Biochemist: The target is a Nudix hydrolase domain-containing protein from the Patescibacteria group: MLPTLLTTTILTNKNGDLLLVKRANNPFFGLWSLPGGKVNTDELLSESSIREIEEELGIKMKEVTPIGFIELDKPNHAIVFIYSSIFIFDEDKLDPATREISDIKWVSIDKIDSYEPFPPNHRKVIDFYLNKIQARKC

The starting design is an 86-residue minibinder: SEEEEAKETAELLASSEAVHDEIHALFDKPGFMKIMLPHIPSFLQFQRLYMQAAANPDKVTKEDRAEMKALKEQMKQLIAEVRAAQ

Predicted structure:
């Protein structure tokens, strides 16, 4: 009955580039993706976003901003809550968890498709974000 | 007239954006998921129509505005339910 609750976070730098992380685990080993994961039972959605970033990248964000959500019906019913944040730390402070992440890259919006394939849910989150910034025309 | 329709679309976009911002502020509130889960399809349709209209306001029809208005009112009722549950 209840969908799986996920968070996924769009991190951007001062140039507007997106942070992609390369998966070191199955499923989707070797694919570029976004930070995120399952929401724990006793945590808020924003806390899940912040926790996943700290676990995967070694940085504790002070705030994340909710920008929307998407529904997934395959393979399982899930709701992905989408957060964004502007990364203001020194980029050298990123410390990817080597068991989970083999590489990281800041990628301009114009070049994002050259990093395909993405996991299907992350492709949908990227598309959501790109449509949102086009709608604002900023 | 075209001018009246453009004004109606602009007003609807502004009020719909405000409703989306209110919904997003409720993500962390107790009871949000319980109240919203039965209405996820309506939530998604409201989000989709808003983003389409914001990207192409000149393409927004009277039927589009009517659907957006109905979904906006439904979302406002859900927001009130979440706030009342606090």

How does it sit on the target?

Structural biologist: All the structures and binding changes here are computed predictions, not measurements. Three binder helices cover a largely hydrophobic patch of target strands. On helix 1, H24 lies along target P66, I67 and G68, while F27 nestles among L45, P66, G68, F69 and F81. The binder's D28, in the following loop, hydrogen-bonds to target L45 and S46. Helix 2 meets target P3, L5 and F81, and helix 3 runs across F69 and E71 toward F128.

Biochemist: What does H20F do? That histidine on binder helix 1 has no stable contact with the target.

Structural biologist: The modelled interface improves greatly, and this variant becomes the baseline. The phenylalanine has no stable target partner either, so the contacts don't explain the gain.

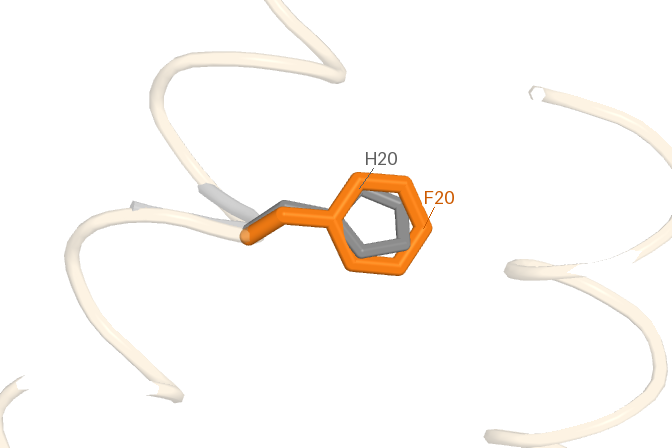
H20F is shown with the old side chain in gray and the new in orange, with no target residue, otherwise blue, near enough to draw. These views use one predicted model apiece and draw its polar contacts as dashes; the text counts only contacts that most of the models share.

Biochemist: And H24I? In the baseline, H24 rests against target P66, I67 and G68 and hydrogen-bonds to the P66 backbone.

Structural biologist: The modelled interface deteriorates. Isoleucine keeps those neighbours and reaches F69, but cannot make the hydrogen bond. The binder shifts, bringing its F20 onto target F69 while its D28 lets go of L44 and L45. The added nonpolar contact apparently doesn't repay what is lost.

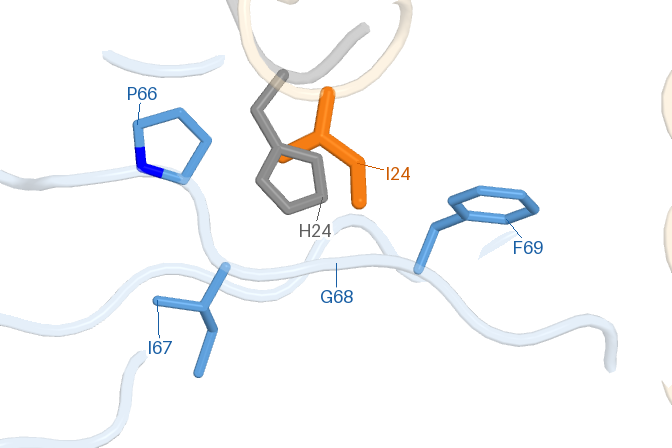
H24I is shown with target P66, I67, G68 and F69.

Biochemist: On helix 3, Q47 hydrogen-bonds to the backbone of target F69 and leans on F128. What happens with Q47N?

Structural biologist: There is a severe deterioration, and the binder can no longer be placed reliably. Asparagine has the same amide on a shorter arm, so in this setting it may fall short of the backbone.

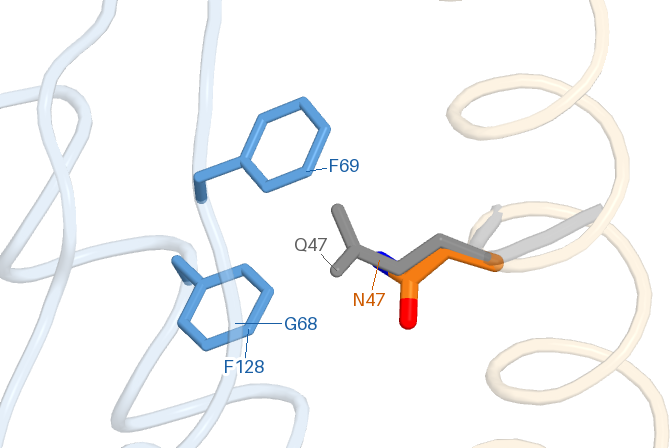
Q47N is laid onto the earlier design's pose beside target G68, F69 and F128.

Biochemist: How about F27D with F43Y? F27 sits among target L45, P66, G68, F69 and F81, and F43, on helix 3, touches F69.

Structural biologist: The modelled interface deteriorates sharply, leaving no dependable pose. Burying a carboxylate in a hydrophobic hollow is a likely cause, though the two mutations aren't separated.

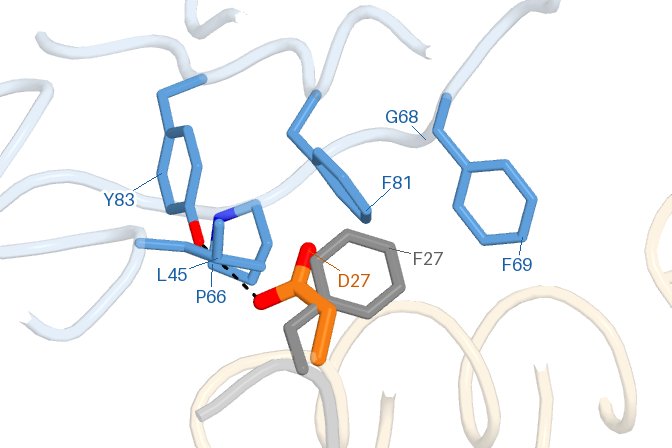
F27D is shown with target L45, P66, G68, F69, F81 and Y83.

Biochemist: Suppose H24M replaces the histidine on target P66 to G68, and A54V changes a helix 3 residue touching target A135?

Structural biologist: Together they make the modelled interface deteriorate. Valine still meets A135, while methionine keeps P66 and I67 but loses G68 and the backbone hydrogen bond. Those losses may matter, but the valine could share the blame.

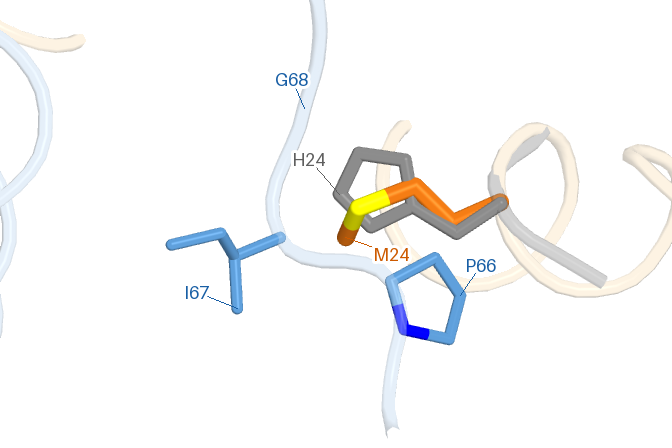
H24M is shown with target P66, I67 and G68.

Biochemist: E17 on helix 1 forms a salt bridge with target R136, and F32 on helix 2 touches F81. What of E17K with F32Y?

Structural biologist: The deterioration is large, and the binder's position becomes uncertain. Lysine would face a like charge, and tyrosine would bring a hydroxyl to a nonpolar contact. Either could be responsible.

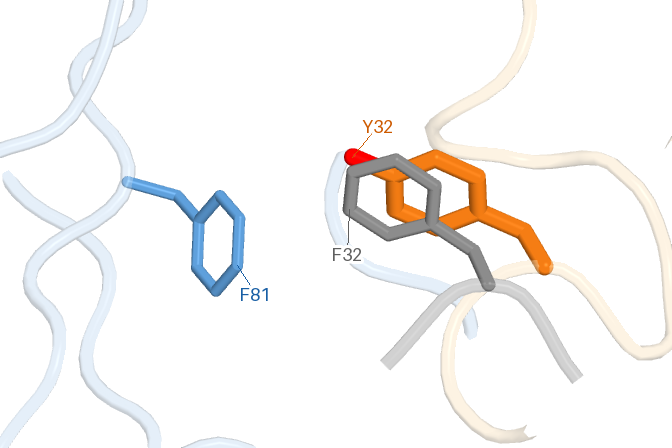
F32Y is shown beside target F81.

Biochemist: What about H24T with Q47N? The old residues hydrogen-bond to the target backbone at P66 and F69, respectively.

Structural biologist: The modelled interface improves, and both mutations join H20F in the baseline. Neither hydrogen bond survives: T24 rests on target P66 and I67, and N47 on F69. The pose shifts, so binder F20 reaches F69, D21 forms a salt bridge with K132, and D28 settles against S46 while leaving L44 and L45. Binder F32 loses F81.

Since Q47N alone does so badly, its effect evidently depends on position 24. Perhaps the two smaller side chains together let the helices reseat, although threonine's effect by itself is unknown.

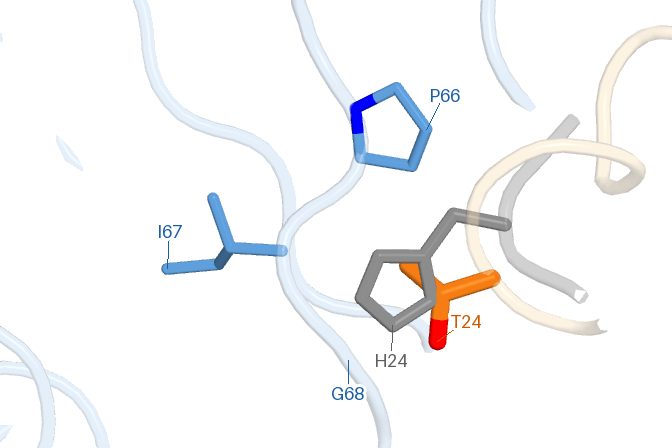
H24T is shown with target P66, I67 and G68.

Biochemist: F27 now contacts target L45, P66, G68, F69, F81 and Y83, while K34 on helix 2 has no lasting partner. How does F27L with K34E fare?

Structural biologist: The modelled interface deteriorates markedly. Leucine retains L45, P66 and F81 but misses G68, F69 and Y83, and E34 finds no lasting partner either. An underfilled hollow seems likely, though this pair alone can't exclude a charge effect.

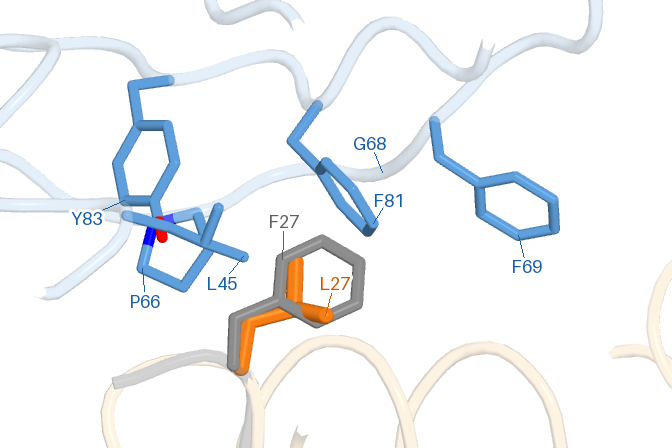
F27L is shown with target L45, P66, G68, F69, F81 and Y83.

Biochemist: And F20Y, which adds a hydroxyl to the ring lying against target F69?

Structural biologist: That variant's modelled interface deteriorates. Tyrosine touches target G68, F69 and F128 and hydrogen-bonds to the F69 backbone. Elsewhere, binder T24 gains G68 and I40 loses I79. The contacts give no clear explanation, though taking the hydroxyl out of water may cost more than its bond returns.

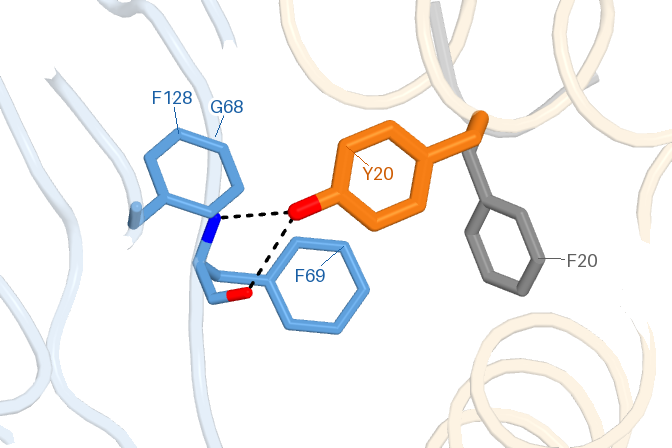
F20Y is shown with target G68, F69 and F128.

Biochemist: What if F27L comes with K29A? F27 fills the hollow, and K29, in the loop, only grazes target L44.

Structural biologist: Again the modelled interface deteriorates. Leucine reaches only L45, P66 and F81, alanine still just brushes L44, and the bridge from binder D21 to target K132 disappears. I suspect the missing ring.

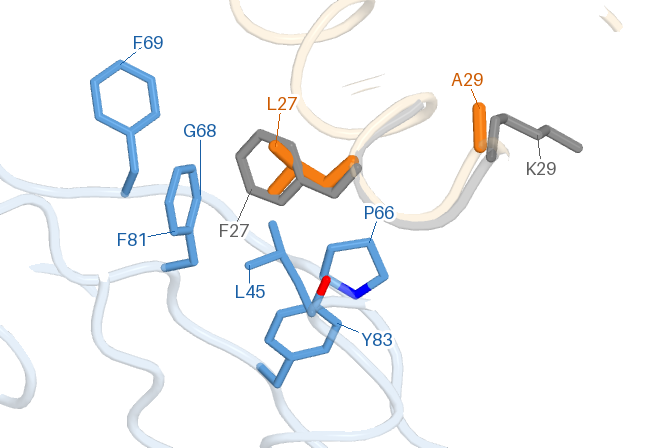
The F27L, K29A variant is shown with target L45, P66, G68, F69, F81 and Y83.

Biochemist: Then what does F27L do alone, in that same hollow?

Structural biologist: It causes a steep deterioration. Leucine shows the same reduced reach, and the D21 salt bridge is lost. So this mutation is enough to do the damage, probably because a branched side chain can't span the surface a flat ring covers. K29A may soften the loss, but the contacts don't say how.

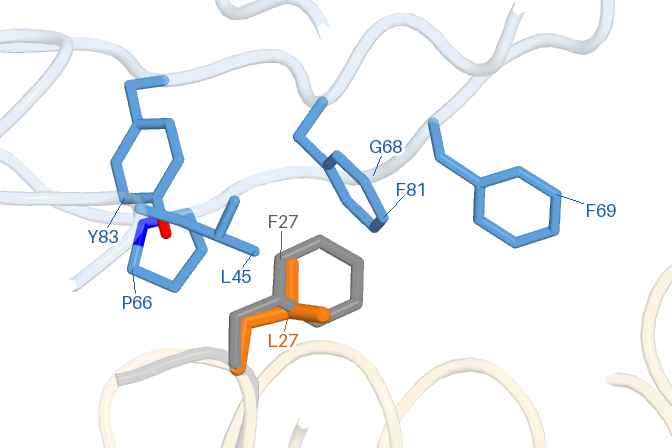
F27L is shown amid target L45, P66, G68, F69, F81 and Y83.

Biochemist: How does F27H compare, swapping the ring beside target F69, F81 and Y83 for another?

Structural biologist: The modelled interface deteriorates drastically, with no trustworthy placement. Histidine is smaller and more polar, which suggests the site needs hydrophobic bulk as well as flatness.

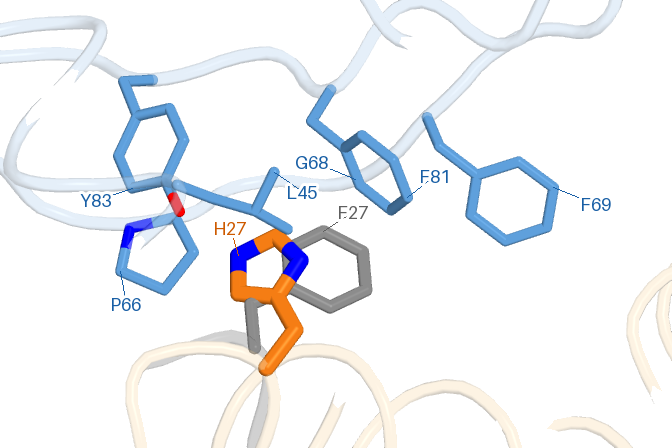
F27H is shown with target L45, P66, G68, F69, F81 and Y83.

Biochemist: Binder D28 hydrogen-bonds to target Y83 and to both the backbone and side chain of S46, and F43 touches F69. What comes of D28Y with F43Y?

Structural biologist: A major deterioration follows, and no pose is convincing. A bulky tyrosine probably can't reproduce aspartate's compact hydrogen bonding. However, F43Y also appears in the poor F27D variant, so it may contribute.

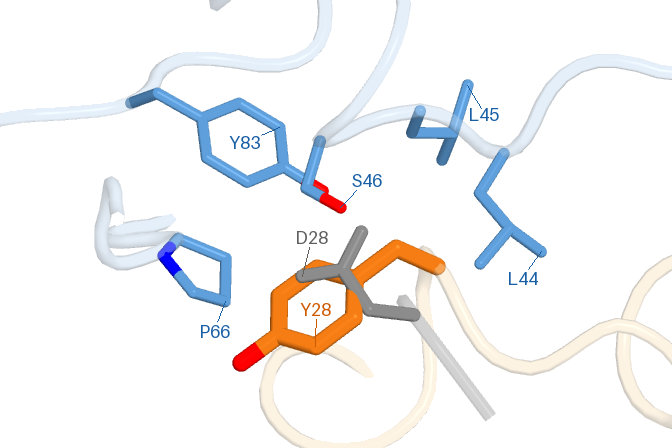
D28Y is laid onto the earlier design's pose beside target L44, L45, S46, P66 and Y83.

Biochemist: And T24Y with F27M? T24 lies on target P66 and I67, one helical turn from F27 in its hollow.

Structural biologist: Here the modelled interface deteriorates badly, and the binder has no well-defined position. Tyrosine could crowd the target strand, and flexible methionine could be a poor substitute for the ring, but their effects can't be separated.

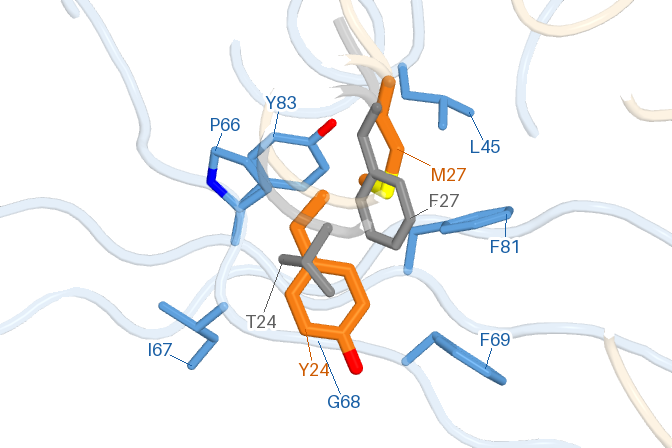
F27M and T24Y are shown with target L45, P66, I67, G68, F69, F81 and Y83.

Biochemist: On helix 2, L37 rests against target L2. What does L37A do?

Structural biologist: The modelled interface is essentially unchanged, and the baseline keeps leucine. Alanine hardly reaches L2, so this contact near the target's N terminus seems to contribute little.

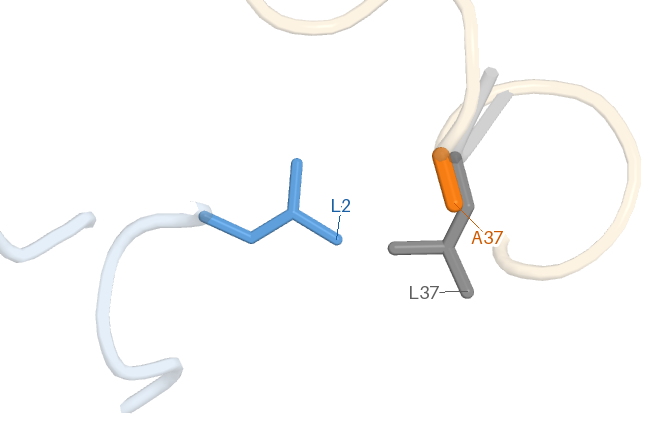
L37A is shown beside target L2.

Biochemist: What about D28H with N47W? D28 bonds to target S46 and Y83, and N47 touches F69.

Structural biologist: That pair makes the modelled interface deteriorate strongly. Histidine lies against S46 and P66 without the hydrogen bonds, and tryptophan stays on F69. Binder F32 gains L45, but D21 loses K132. Lost polar bonds are a plausible cause, as is tryptophan's bulk.

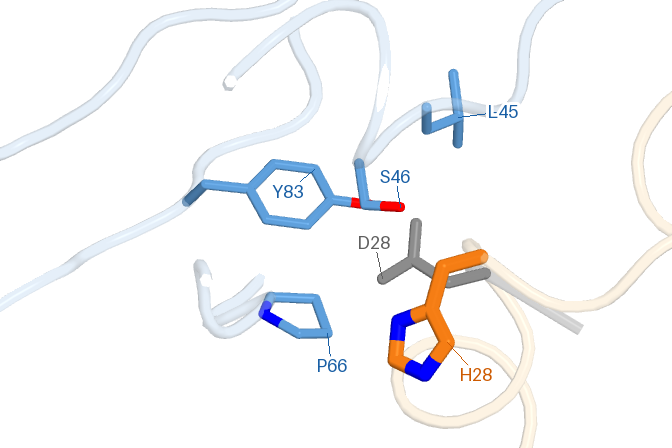
D28H is shown with target L45, S46, P66 and Y83.

Biochemist: A6, early in helix 1, makes no persistent target contact. How does A6E turn out?

Structural biologist: The modelled interface holds about level, and the mutation isn't kept. Glutamate doesn't engage the target either, presumably leaving its charge in solvent.

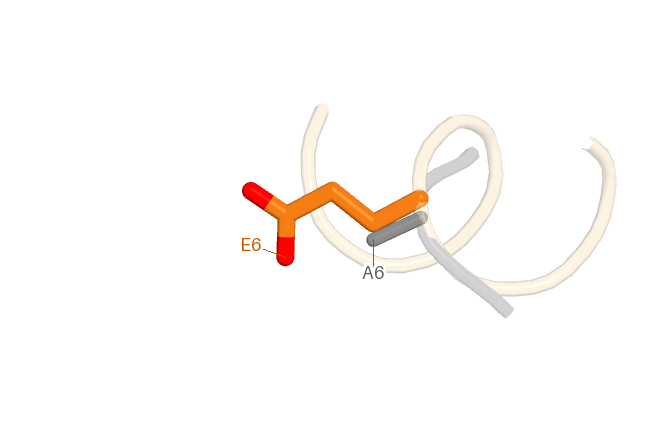
A6E is shown with no target residue close enough to draw.

Biochemist: And D28H with N47S, again changing the partners of target S46, Y83 and F69?

Structural biologist: The modelled interface deteriorates heavily. Serine keeps F69 and binder F32 gains L45, but histidine only skims L44, S46, P66 and Y83. Similar outcomes with a large or small residue at 47 point toward the loss of aspartate, although no variant isolates D28H.

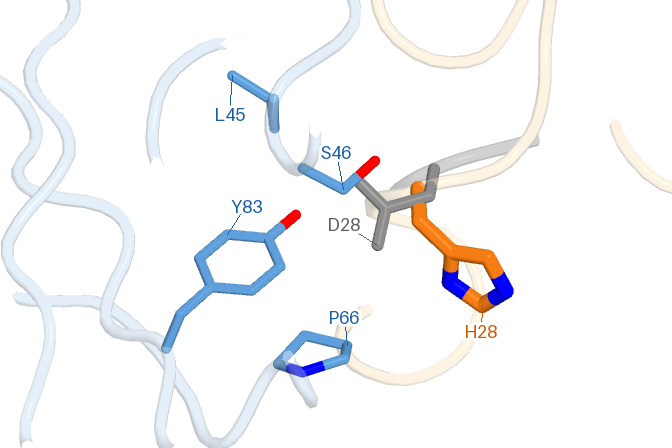
D28H is shown beside target L45, S46, P66 and Y83.

Biochemist: The binder's own L44, on helix 3, lies against target E71 and I79. What happens with L44K?

Structural biologist: The modelled interface undergoes a large deterioration. Lysine scarcely meets E71, forms no salt bridge and loses I79. The pose shifts, with binder D28 moving back toward target L44 and L45, F20 leaving F69, and D21 leaving K132. Leucine's nonpolar packing probably helps seat the helix, and a nearby opposite charge doesn't guarantee a useful pairing.

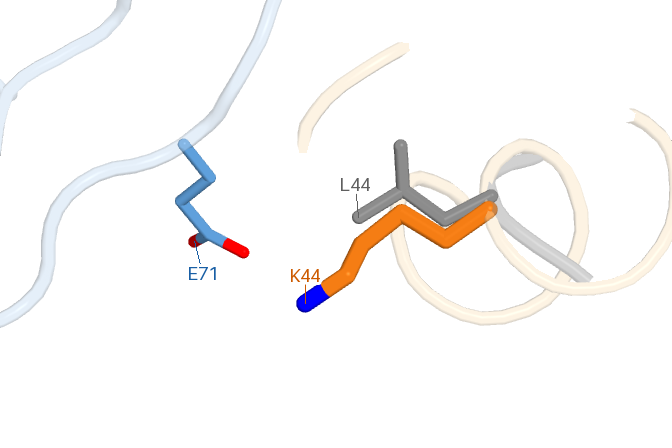
L44K is shown beside target E71, with the old binder laid onto the new pose.

Biochemist: Which design is best overall?

Structural biologist: The one carrying H20F, H24T and Q47N, whose interface is confidently predicted and greatly improved over the start: SEEEEAKETAELLASSEAVFDEITALFDKPGFMKIMLPHIPSFLQFNRLYMQAAANPDKVTKEDRAEMKALKEQMKQLIAEVRAAQ

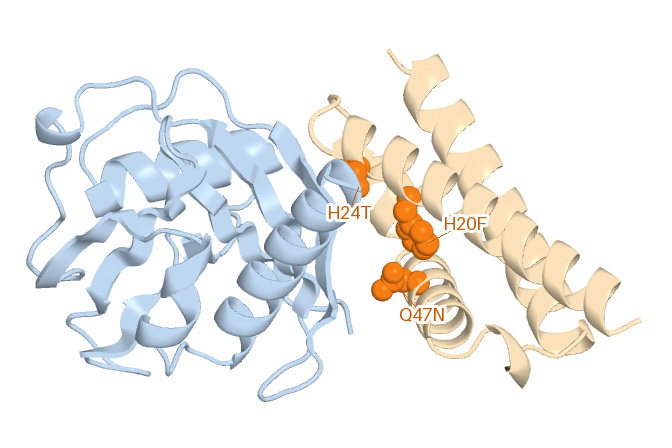
The final complex is shown with the target in pale blue, the binder in pale orange and the side chains that differ from the start as orange spheres.

Biochemist: So what does this target want from a binder?

Structural biologist: The predictions favor hydrophobic cover for its strands, with polar bonds at the edges. At the centre they favor phenylalanine at binder position 27, reaching target L45, P66, G68, F69, F81 and Y83. Phenylalanine also does better than histidine or tyrosine at 20, and leucine better than lysine at 44. Compact threonine at 24 and asparagine at 47 are favored as a pair.

At the edges, the best model has binder D28 bonding to target S46 and Y83, with salt bridges from binder D21 to K132 and R48 to E71. Binder M33, I40 and F43 add nonpolar cover, though none of these residues is tested alone. Positions 6 and 37 tolerate the mutations tried.

The predictions argue against smaller or more polar residues at 27, a positive charge at 44, shortening 47 while histidine remains at 24, and probably rings at 28. Nor do they reward extra contacts as such, so each side chain is best judged by how the whole binder is predicted to sit.